# Mutations at the interface of a minibinder with Csm2

The target was the CRISPR system Cms protein Csm2 from Phycisphaerae.

Target sequence: MAQMYQNNHRQQPFRGGRSPSLQPPATPSVPVKFYLDAEKTQLNPTLLNVDAEKQADQLHQKINSAQIRRFFGEIKNLSLRLQQGRPWTQIEPLFRMLRSKAAYASGTSKITSEFSTFISENVDRVKDQRDFEAFVLYFEAMLGFAYGKGLVKK

Starting binder sequence: SVILTEEERQELIREFRRIIAGLSAIIDKIFEKIDVVEAQMKILDASKDIDEKEKDRQFDQLVAKMMRLDREFEVVDREKAYYQRLLAELLN

Structure prediction before any mutation:
């Protein structure tokens, strides 16, 4: 077992603590800022409107209803567990695993690489429980625009 | 620079596809286990027969198992990505 490391020819694993993206598309990120202040007491006033709508527009025809419901359903479930008393330290690992779940879904062609990138970028943006709470609102607002504007692929 | 015959190229393509398929099967198994742990978490949360301190302790154990499965996935997924990149180079 011991001889499978870097002296072996085979692998140059990414060492930065993040999962390497296999084939990220060159999709432009939508800039997102959850809070105006360092104490995270002032929600960004454009987060749930302009920013959410921009993100929905950018994902035009790159997402479908079944995959949205799966990923947003999981995020809402994690949010409910927090509200029911689970500490963030138990929820955070499960939230960060959404990167791996999106990579798997993308690798099996169940979601687009664009939606997978949306998930992984937002997993990176969320640093703590306050950010997670803002992200849940942002994702819900984005979906409201996507469905209201007919942007979701059947 | 290494120049491959068409027969050598086709043999490498077949070999890389075989390796990628094997790694994909391993990843599928990891996600089957992840699904099981997620179901166990839901059952634990819904239980009315376990006091809250014991529920918290058992939930911690399930989270630790999820973290281990996730690390296993990351290792296998990186290896798969490596062979996918090599295969893409052969197909271009």
């Amino acid at each position: 077992m011991a001889q499978m490391y870097q002296n072996n020819h085979r692998q140059q694993p990414f060492r930065g603590g993040r999962s390497p993206s296999l084939q990220p598309p060159a999709t432009p990120s939508v800039p997102v800022k959850f809070y105006l202040d360092a104490e995270k007491t002032q929600l960004n006033p454009t987060l749930l409107n302009v920013d959410a709508e921009k993100q929905a527009d950018q994902l035009h025809q790159k997402i479908n209803s079944a995959q949205i419901r799966r990923f947003f359903g999981e995020i809402k479930n994690l949010s409910l567990r927090l509200q029911q008393g689970r500490p963030w330290t138990q929820i955070e690992p499960l939230f960060r695993m959404l990167r791996s779940k999106a990579a798997y879904a993308s690798g099996t062609s169940k979601i687009t690489s664009e939606f997978s990138t949306f998930i992984s970028e937002n997993v990176d943006r969320v640093k703590d429980q306050r950010d997670f709470e803002a992200f849940v609102l942002y994702f819900e607002a984005m979906l409201g625009f996507a469905y209201g504007k007919g942007l979701v692929k059947k | 620079s290494v120049i491959l015959t068409e027969e050598e190229r086709q043999e490498l393509i077949r070999e890389f596809r075989r390796i990628i398929a094997g790694l994909s099967a391993i990843i599928d198994k990891i996600f089957e286990k992840i699904d099981v742990v997620e179901a166990q978490m839901k059952i634990l949360d819904a239980s009315k027969d376990i006091d809250e301190k014991e529920k918290d302790r058992q939930f911690d154990q399930l989270v630790a198992k999820m973290m281990r499965l996730d690390r296993e996935f990351e290792v296998v997924d990186r290896e798969k990505a490596y062979y996918q990149r090599l295969l893409a180079e052969l197909l271009n």

Nothing was measured experimentally; all structures and effects on binding are computational predictions.

## The surface from target Arg81 to Tyr104

Trial 1 introduced F59D and E74L into helix 2 of the starting binder, and predicted affinity decreased sharply. Binder Phe59 had rested against target Arg81, Arg86, Gln90 and Leu94, whereas binder Glu74 only grazed target Ser100. The variant could not be placed reliably. Aspartate might complement the arginines' charge, but it probably could not replace the packing surface of a ring.

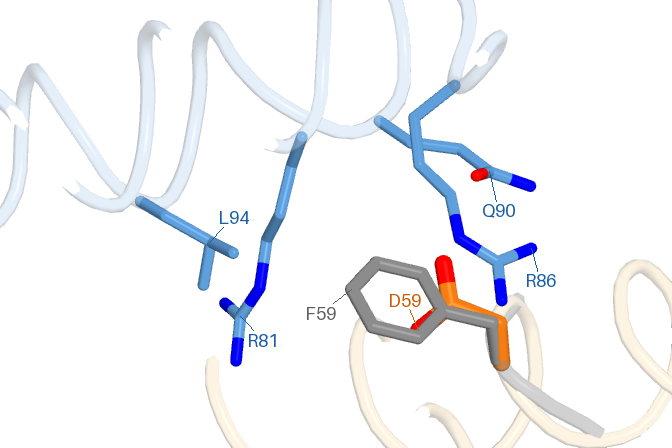
F59D laid onto the earlier pose, with the old side chain gray, the new one orange, and target Arg81, Arg86, Gln90 and Leu94 blue. Here and below, any dashes link polar atoms that lie close in one sampled model; the description keeps to bonds found in a majority of the models.

Trial 2 combined I27E in helix 1 with D77N in helix 2 and was favored by the calculation. Binder Glu27 lay against target Tyr104, as isoleucine had, while Asn77 made a marginal new contact with target Ala103. The binder also shifted, bringing its Phe73 against target Tyr104. This added aromatic packing may explain the gain, although neither mutation could be credited alone. The variant became the incumbent.

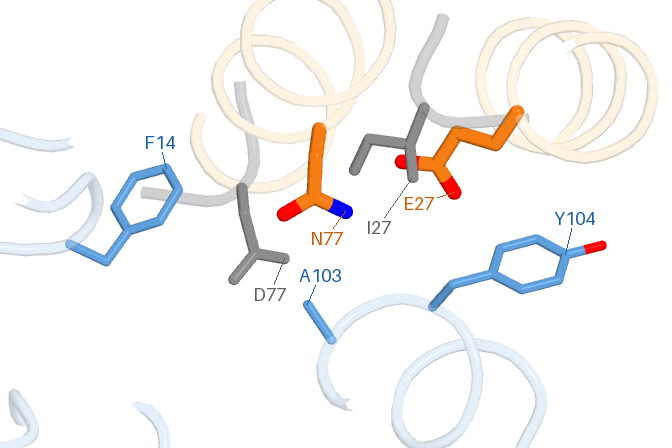
I27E and D77N with target Phe14, Ala103 and Tyr104.

In trial 3, E38K and M41Q, both in helix 1, were computed to be highly unfavorable. Binder Glu38 had formed a salt bridge with target Lys101, despite lying near the like charge of target Glu74, and binder Met41 had covered target Leu94. No dependable pose emerged. Charge reversal would break the bridge, and a polar amide would be a poorer partner for leucine.

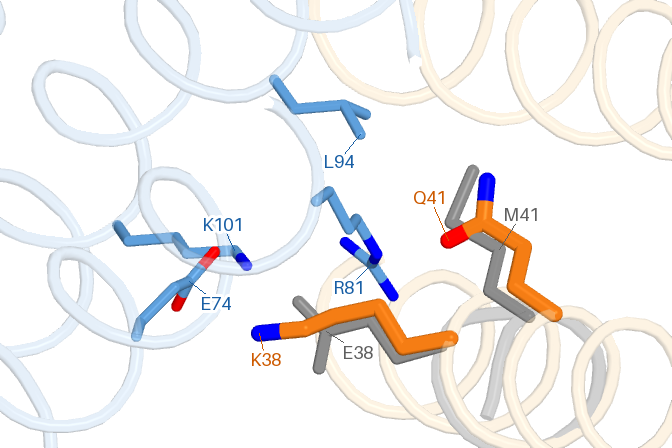
E38K and M41Q laid onto the earlier pose, with target Glu74, Arg81, Leu94 and Lys101.

## Packing around target Leu94, Met97 and Tyr104

Trial 4 paired F31L in helix 1 with F73L in helix 2, and the predicted effect was strongly negative. Binder Phe31 had lain against target Lys101 and Tyr104, and binder Phe73 against target Ser100, Ala103 and Tyr104. The variant's placement was uncertain. Leucine is hydrophobic but lacks a broad, flat face, suggesting that size or shape mattered at one or both positions.

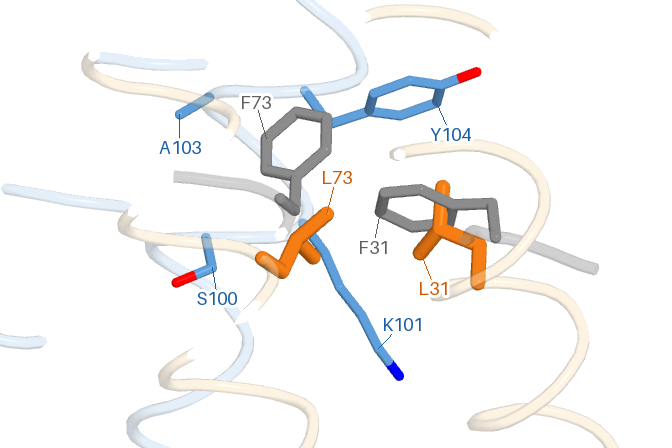
F31L and F73L with target Ser100, Lys101, Ala103 and Tyr104.

With M66K and R85A in helix 2, trial 5 gave much lower predicted affinity. Binder Met66 had nestled against target Leu94 and Met97, whereas binder Arg85 had no consistent partner. Although no reliable complex was available to inspect, placing a charge against this nonpolar patch seemed the likelier cause.

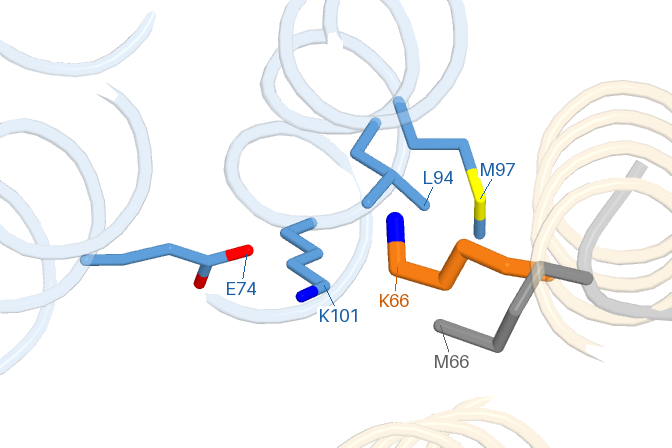
M66K laid onto the earlier pose, with target Glu74, Leu94, Met97 and Lys101.

Trial 6, comprising E27F in helix 1 and R78H in helix 2, was strongly disfavored by the calculation. In the incumbent, Glu27 leaned on target Tyr104 and Arg78 made no lasting contact. A phenylalanine could in principle stack with tyrosine, yet the variant had no well-defined pose. The contacts did not explain this loss.

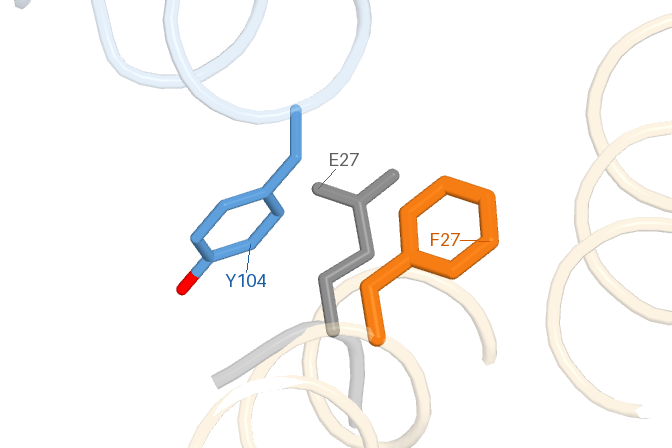
E27F with target Tyr104.

Trial 7 introduced F31H and F59Y, one in each helix, and predicted affinity decreased greatly. In a shifted pose, binder His31 still met target Lys101 and Tyr104. Binder Tyr59 stayed against target Arg81, Arg86 and Gln90 and gained a hydrogen bond to Arg81, but no longer reached Leu94. Both rings had become more polar, and the new bond apparently did not compensate for poorer hydrophobic packing.

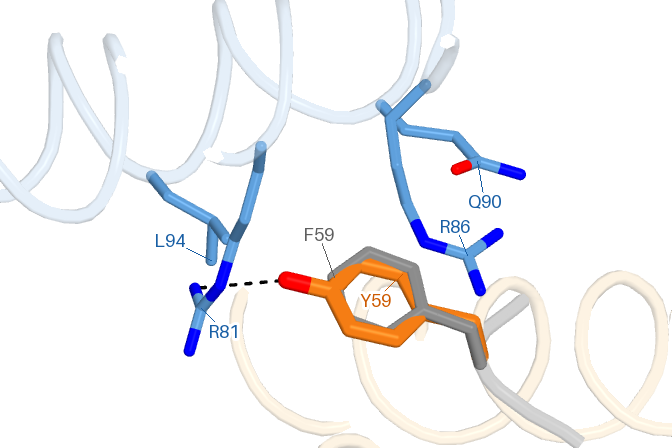
F59Y with target Arg81, Arg86, Gln90 and Leu94.

The helix 1 mutations of trial 8, F31L and M41L, had a large negative predicted effect. They removed the binder's ring beside target Lys101 and Tyr104 and its flexible methionine beside target Leu94, and the model could not settle on a pose. Branched leucine may have fitted either site poorly. As in trial 4, the contribution of F31L was not isolated.

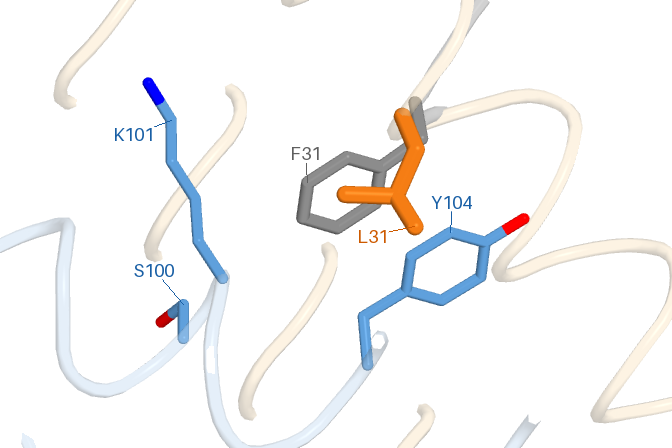
F31L laid onto the earlier pose, with target Ser100, Lys101 and Tyr104.

## Target Lys101 and the surrounding helical face

Trial 9 placed I34V and E38K in helix 1 and was computed to be very unfavorable. Binder Ile34 had contacted target Met97, and binder Glu38 had paired with target Lys101. Both interactions disappeared as the binder moved, leaving its Val34 brushing target Leu80 and its Lys38 brushing target Asn77. The new lysine formed no salt bridge with target Glu74, so nothing evident replaced the lost pairing.

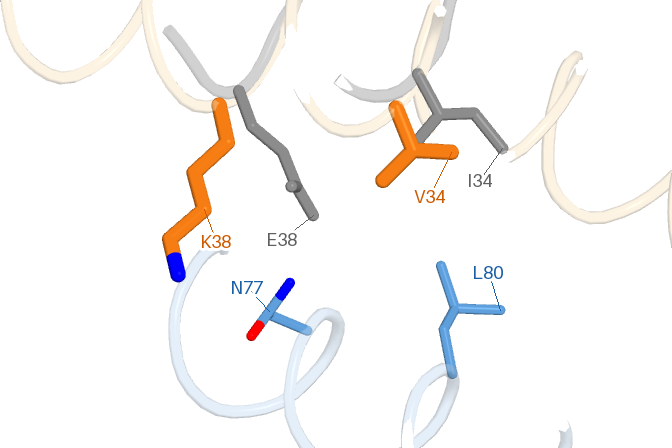
E38K and I34V with target Asn77 and Leu80, the old binder laid onto the new pose.

For E38Q and F73Y, in trial 10, predicted affinity was far lower than for the incumbent. Glutamine at binder position 38 would relieve repulsion from target Glu74 but surrender the salt bridge to Lys101. Tyrosine added a hydroxyl to the binder ring facing target Ser100, Ala103 and Tyr104, where it may have been hard to accommodate. The new contacts could not be assigned, and either mutation could have been responsible.

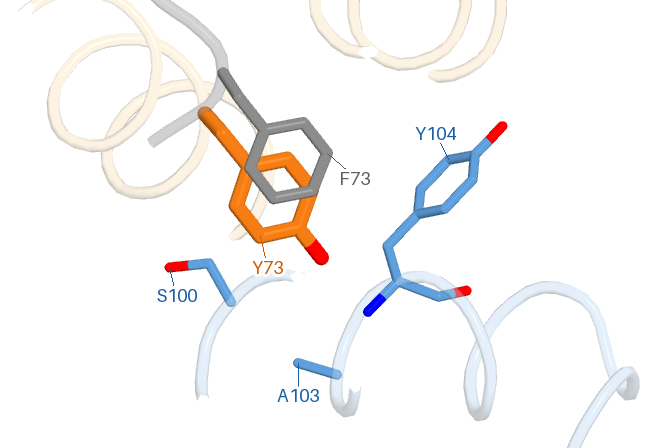
F73Y with target Ser100, Ala103 and Tyr104.

Trial 11 combined F31M and E38D in helix 1, and the calculation strongly disfavored the pair. The pose changed, with binder Met31 contacting target Ser100 and Tyr104 rather than Lys101 and Tyr104. Binder Asp38 kept the salt bridge to target Lys101 and remained near target Glu74. Preserving the charge was therefore insufficient in this pair; the shorter acid may have required a poorer overall fit.

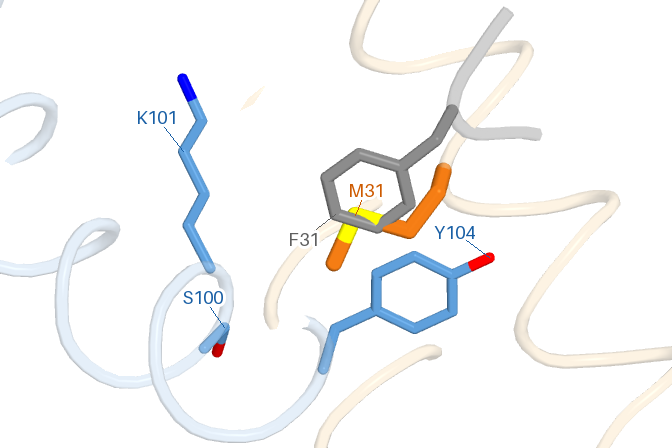
F31M with target Ser100, Lys101 and Tyr104.

In trial 12, F31Y in helix 1 and D70L in helix 2 decreased predicted affinity substantially. Binder Asp70 had lain against target Met97 and hydrogen-bonded to Ser100, a bond that a leucine side chain cannot make. Binder Tyr31 also added a hydroxyl to the ring that had adjoined target Lys101 and Tyr104. Either change might explain why no credible pose was found.

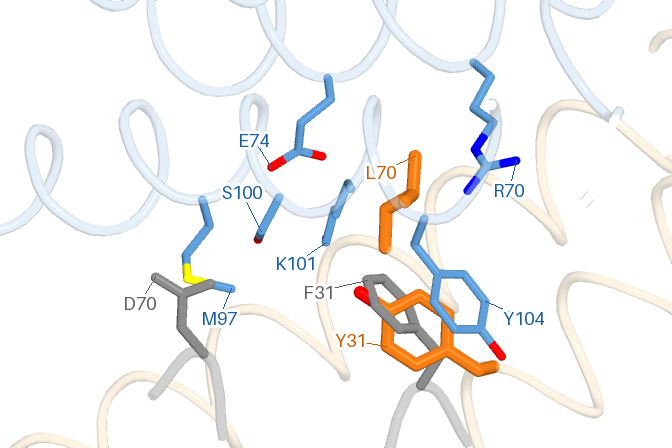
F31Y and D70L with target Arg70, Glu74, Met97, Ser100, Lys101 and Tyr104.

## The aromatic contacts and their flanking residues

Trial 13 made F59Q and N77V in helix 2, with a strongly negative predicted effect. Binder Asn77 had only skimmed target Ala103, whereas binder Phe59 had fitted among target Arg81, Arg86, Gln90 and Leu94. The variant's position was unresolved. Together with trials 1 and 7, this suggested a preference for phenylalanine at binder position 59, although each trial carried a second mutation.

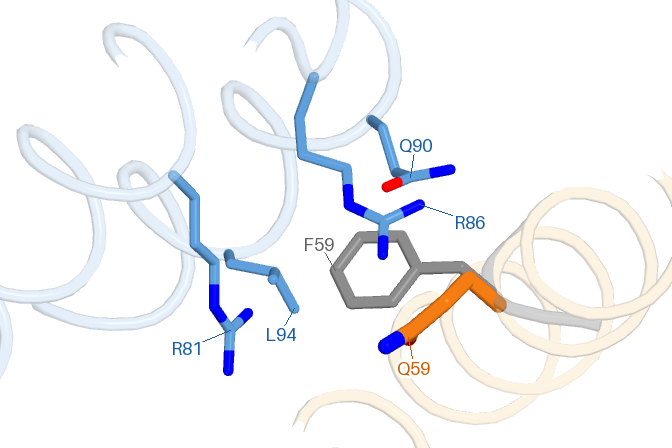
F59Q with target Arg81, Arg86, Gln90 and Leu94.

F31V in helix 1 and K80S in helix 2, tested in trial 14, were computed to be markedly unfavorable. Binder Lys80 had made only glancing contact with target Gly107. Valine is short and a relatively poor helix former, and it probably could not span target Lys101 and Tyr104 as binder Phe31 had. No trustworthy pose was available to check this.

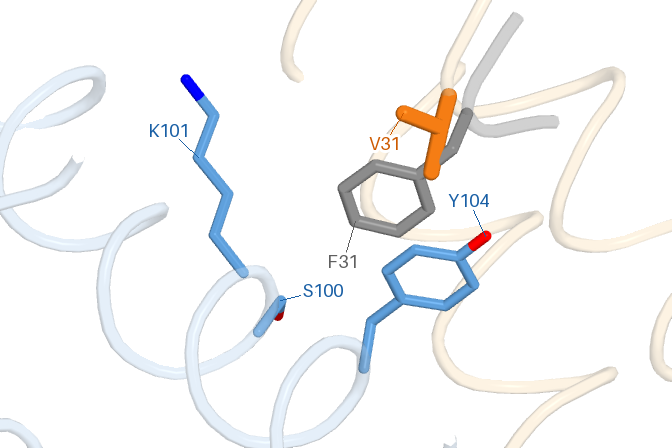
F31V with target Ser100, Lys101 and Tyr104.

Trial 15 introduced E74I and R78A into helix 2, and predicted affinity increased. Binder Ile74 grazed target Ser100 just as glutamate had, and neither arginine nor alanine at binder position 78 held a steady contact. The pose shifted, but direct contacts at these positions did not explain the gain. Both mutations were carried forward with I27E and D77N in the new incumbent.

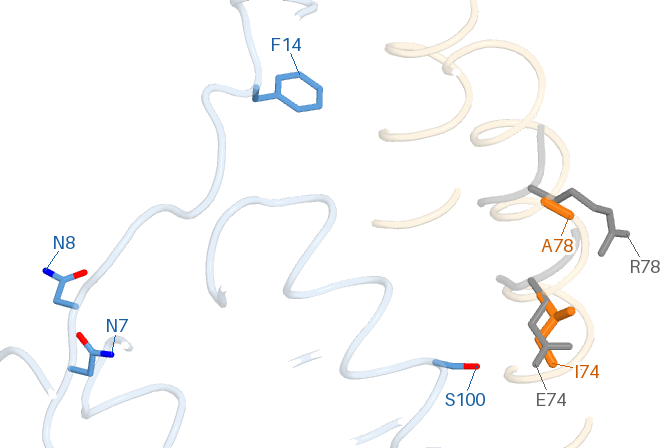
E74I and R78A with target Asn7, Asn8, Phe14 and Ser100.

In trial 16, R17Y and S24E in helix 1 left predicted affinity essentially unchanged. Neither position had engaged the target consistently before. In a shifted pose, binder Tyr17 brushed target Arg10 and Gln11, binder Glu24 and Asp28 formed salt bridges with target Arg18, and binder Gln84 hydrogen-bonded to the backbone of target Ser21. This amino-terminal stretch of the target may be flexible, so that ordering it would offset the new interactions. The incumbent was retained.

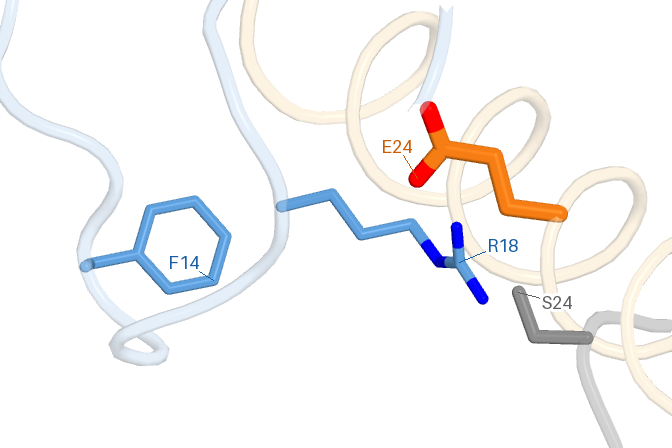
S24E with target Phe14 and Arg18.

Trial 17 paired E38M in helix 1 with L91F at the end of helix 2, and predicted affinity was much lower. Binder Leu91 had no regular partner on the target, whereas replacing binder Glu38 again removed the salt bridge to target Lys101. The variant could not be positioned with confidence, and loss of the glutamate was the more plausible cause.

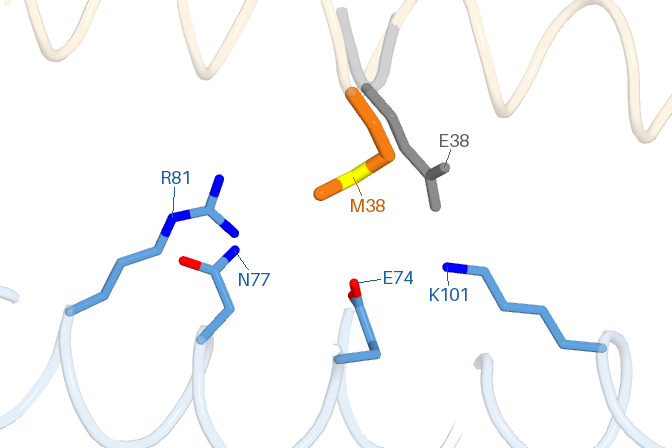
E38M laid onto the earlier pose, with target Glu74, Asn77, Arg81 and Lys101.

Trial 18 combined S24E and F31M in helix 1, and the predicted effect was roughly neutral. Binder Glu24, like serine, found no stable partner, while binder Met31 kept contact with target Tyr104 but not Lys101. As the pose shifted, binder Val63 and Phe73 lost contact with target Leu94 and Ala103, respectively. Methionine thus appeared tolerable here, pointing to E38D as the liability in trial 11, although the backgrounds differed. Neither mutation was kept.

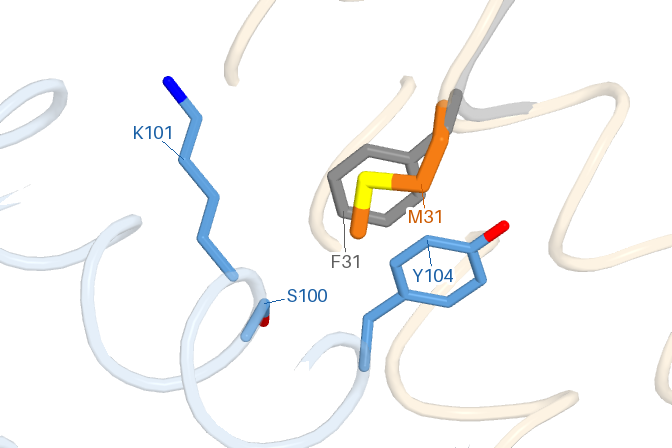
F31M with target Ser100, Lys101 and Tyr104, the old binder laid onto the new pose.

## The interface as a whole

The best design came from trial 15 and carried I27E, E74I, D77N and R78A. Its interface was modelled with confidence, and its predicted affinity was far higher than that of the starting binder.

Final binder sequence: SVILTEEERQELIREFRRIIAGLSAIEDKIFEKIDVVEAQMKILDASKDIDEKEKDRQFDQLVAKMMRLDREFIVVNAEKAYYQRLLAELLN

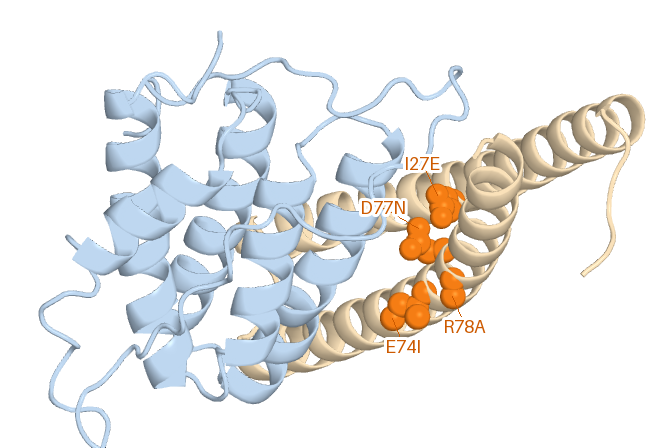
The final complex, with the target pale blue, the binder pale orange, and side chains that differ from the start as orange spheres.

The predictions favored a binder that laid a hydrophobic strip along the target's helical face. Binder Phe59 sat among target Arg81, Arg86, Gln90, Ile91 and Leu94, while binder Phe31 and Phe73 met target Tyr104. Between them, binder Ile34, Met41, Val63, Met66 and Met67 covered target Pro93, Leu94 and Met97. Acidic residues bordered the strip: binder Glu38, Asp45 and Asp56 paired with target Lys101, Arg81 and Arg86, and binder Asp28, Asp60 and Asp70 hydrogen-bonded to target Tyr104, Gln90 and Ser100, respectively.

Because mutations came in pairs and some of these residues were never varied, preferences at single positions remain inferences. On the binder, the calculations favored phenylalanine at 59 and 73, phenylalanine or possibly methionine at 31, methionine at 41 and 66, and glutamate at 38. They disfavored variants that put polar or small side chains into the strip, or that shortened, neutralized or reversed the charged side chain at 38. Extra contacts with the target's amino terminus brought no predicted benefit; the favored designs changed the rim of the interface and left its central side chains intact.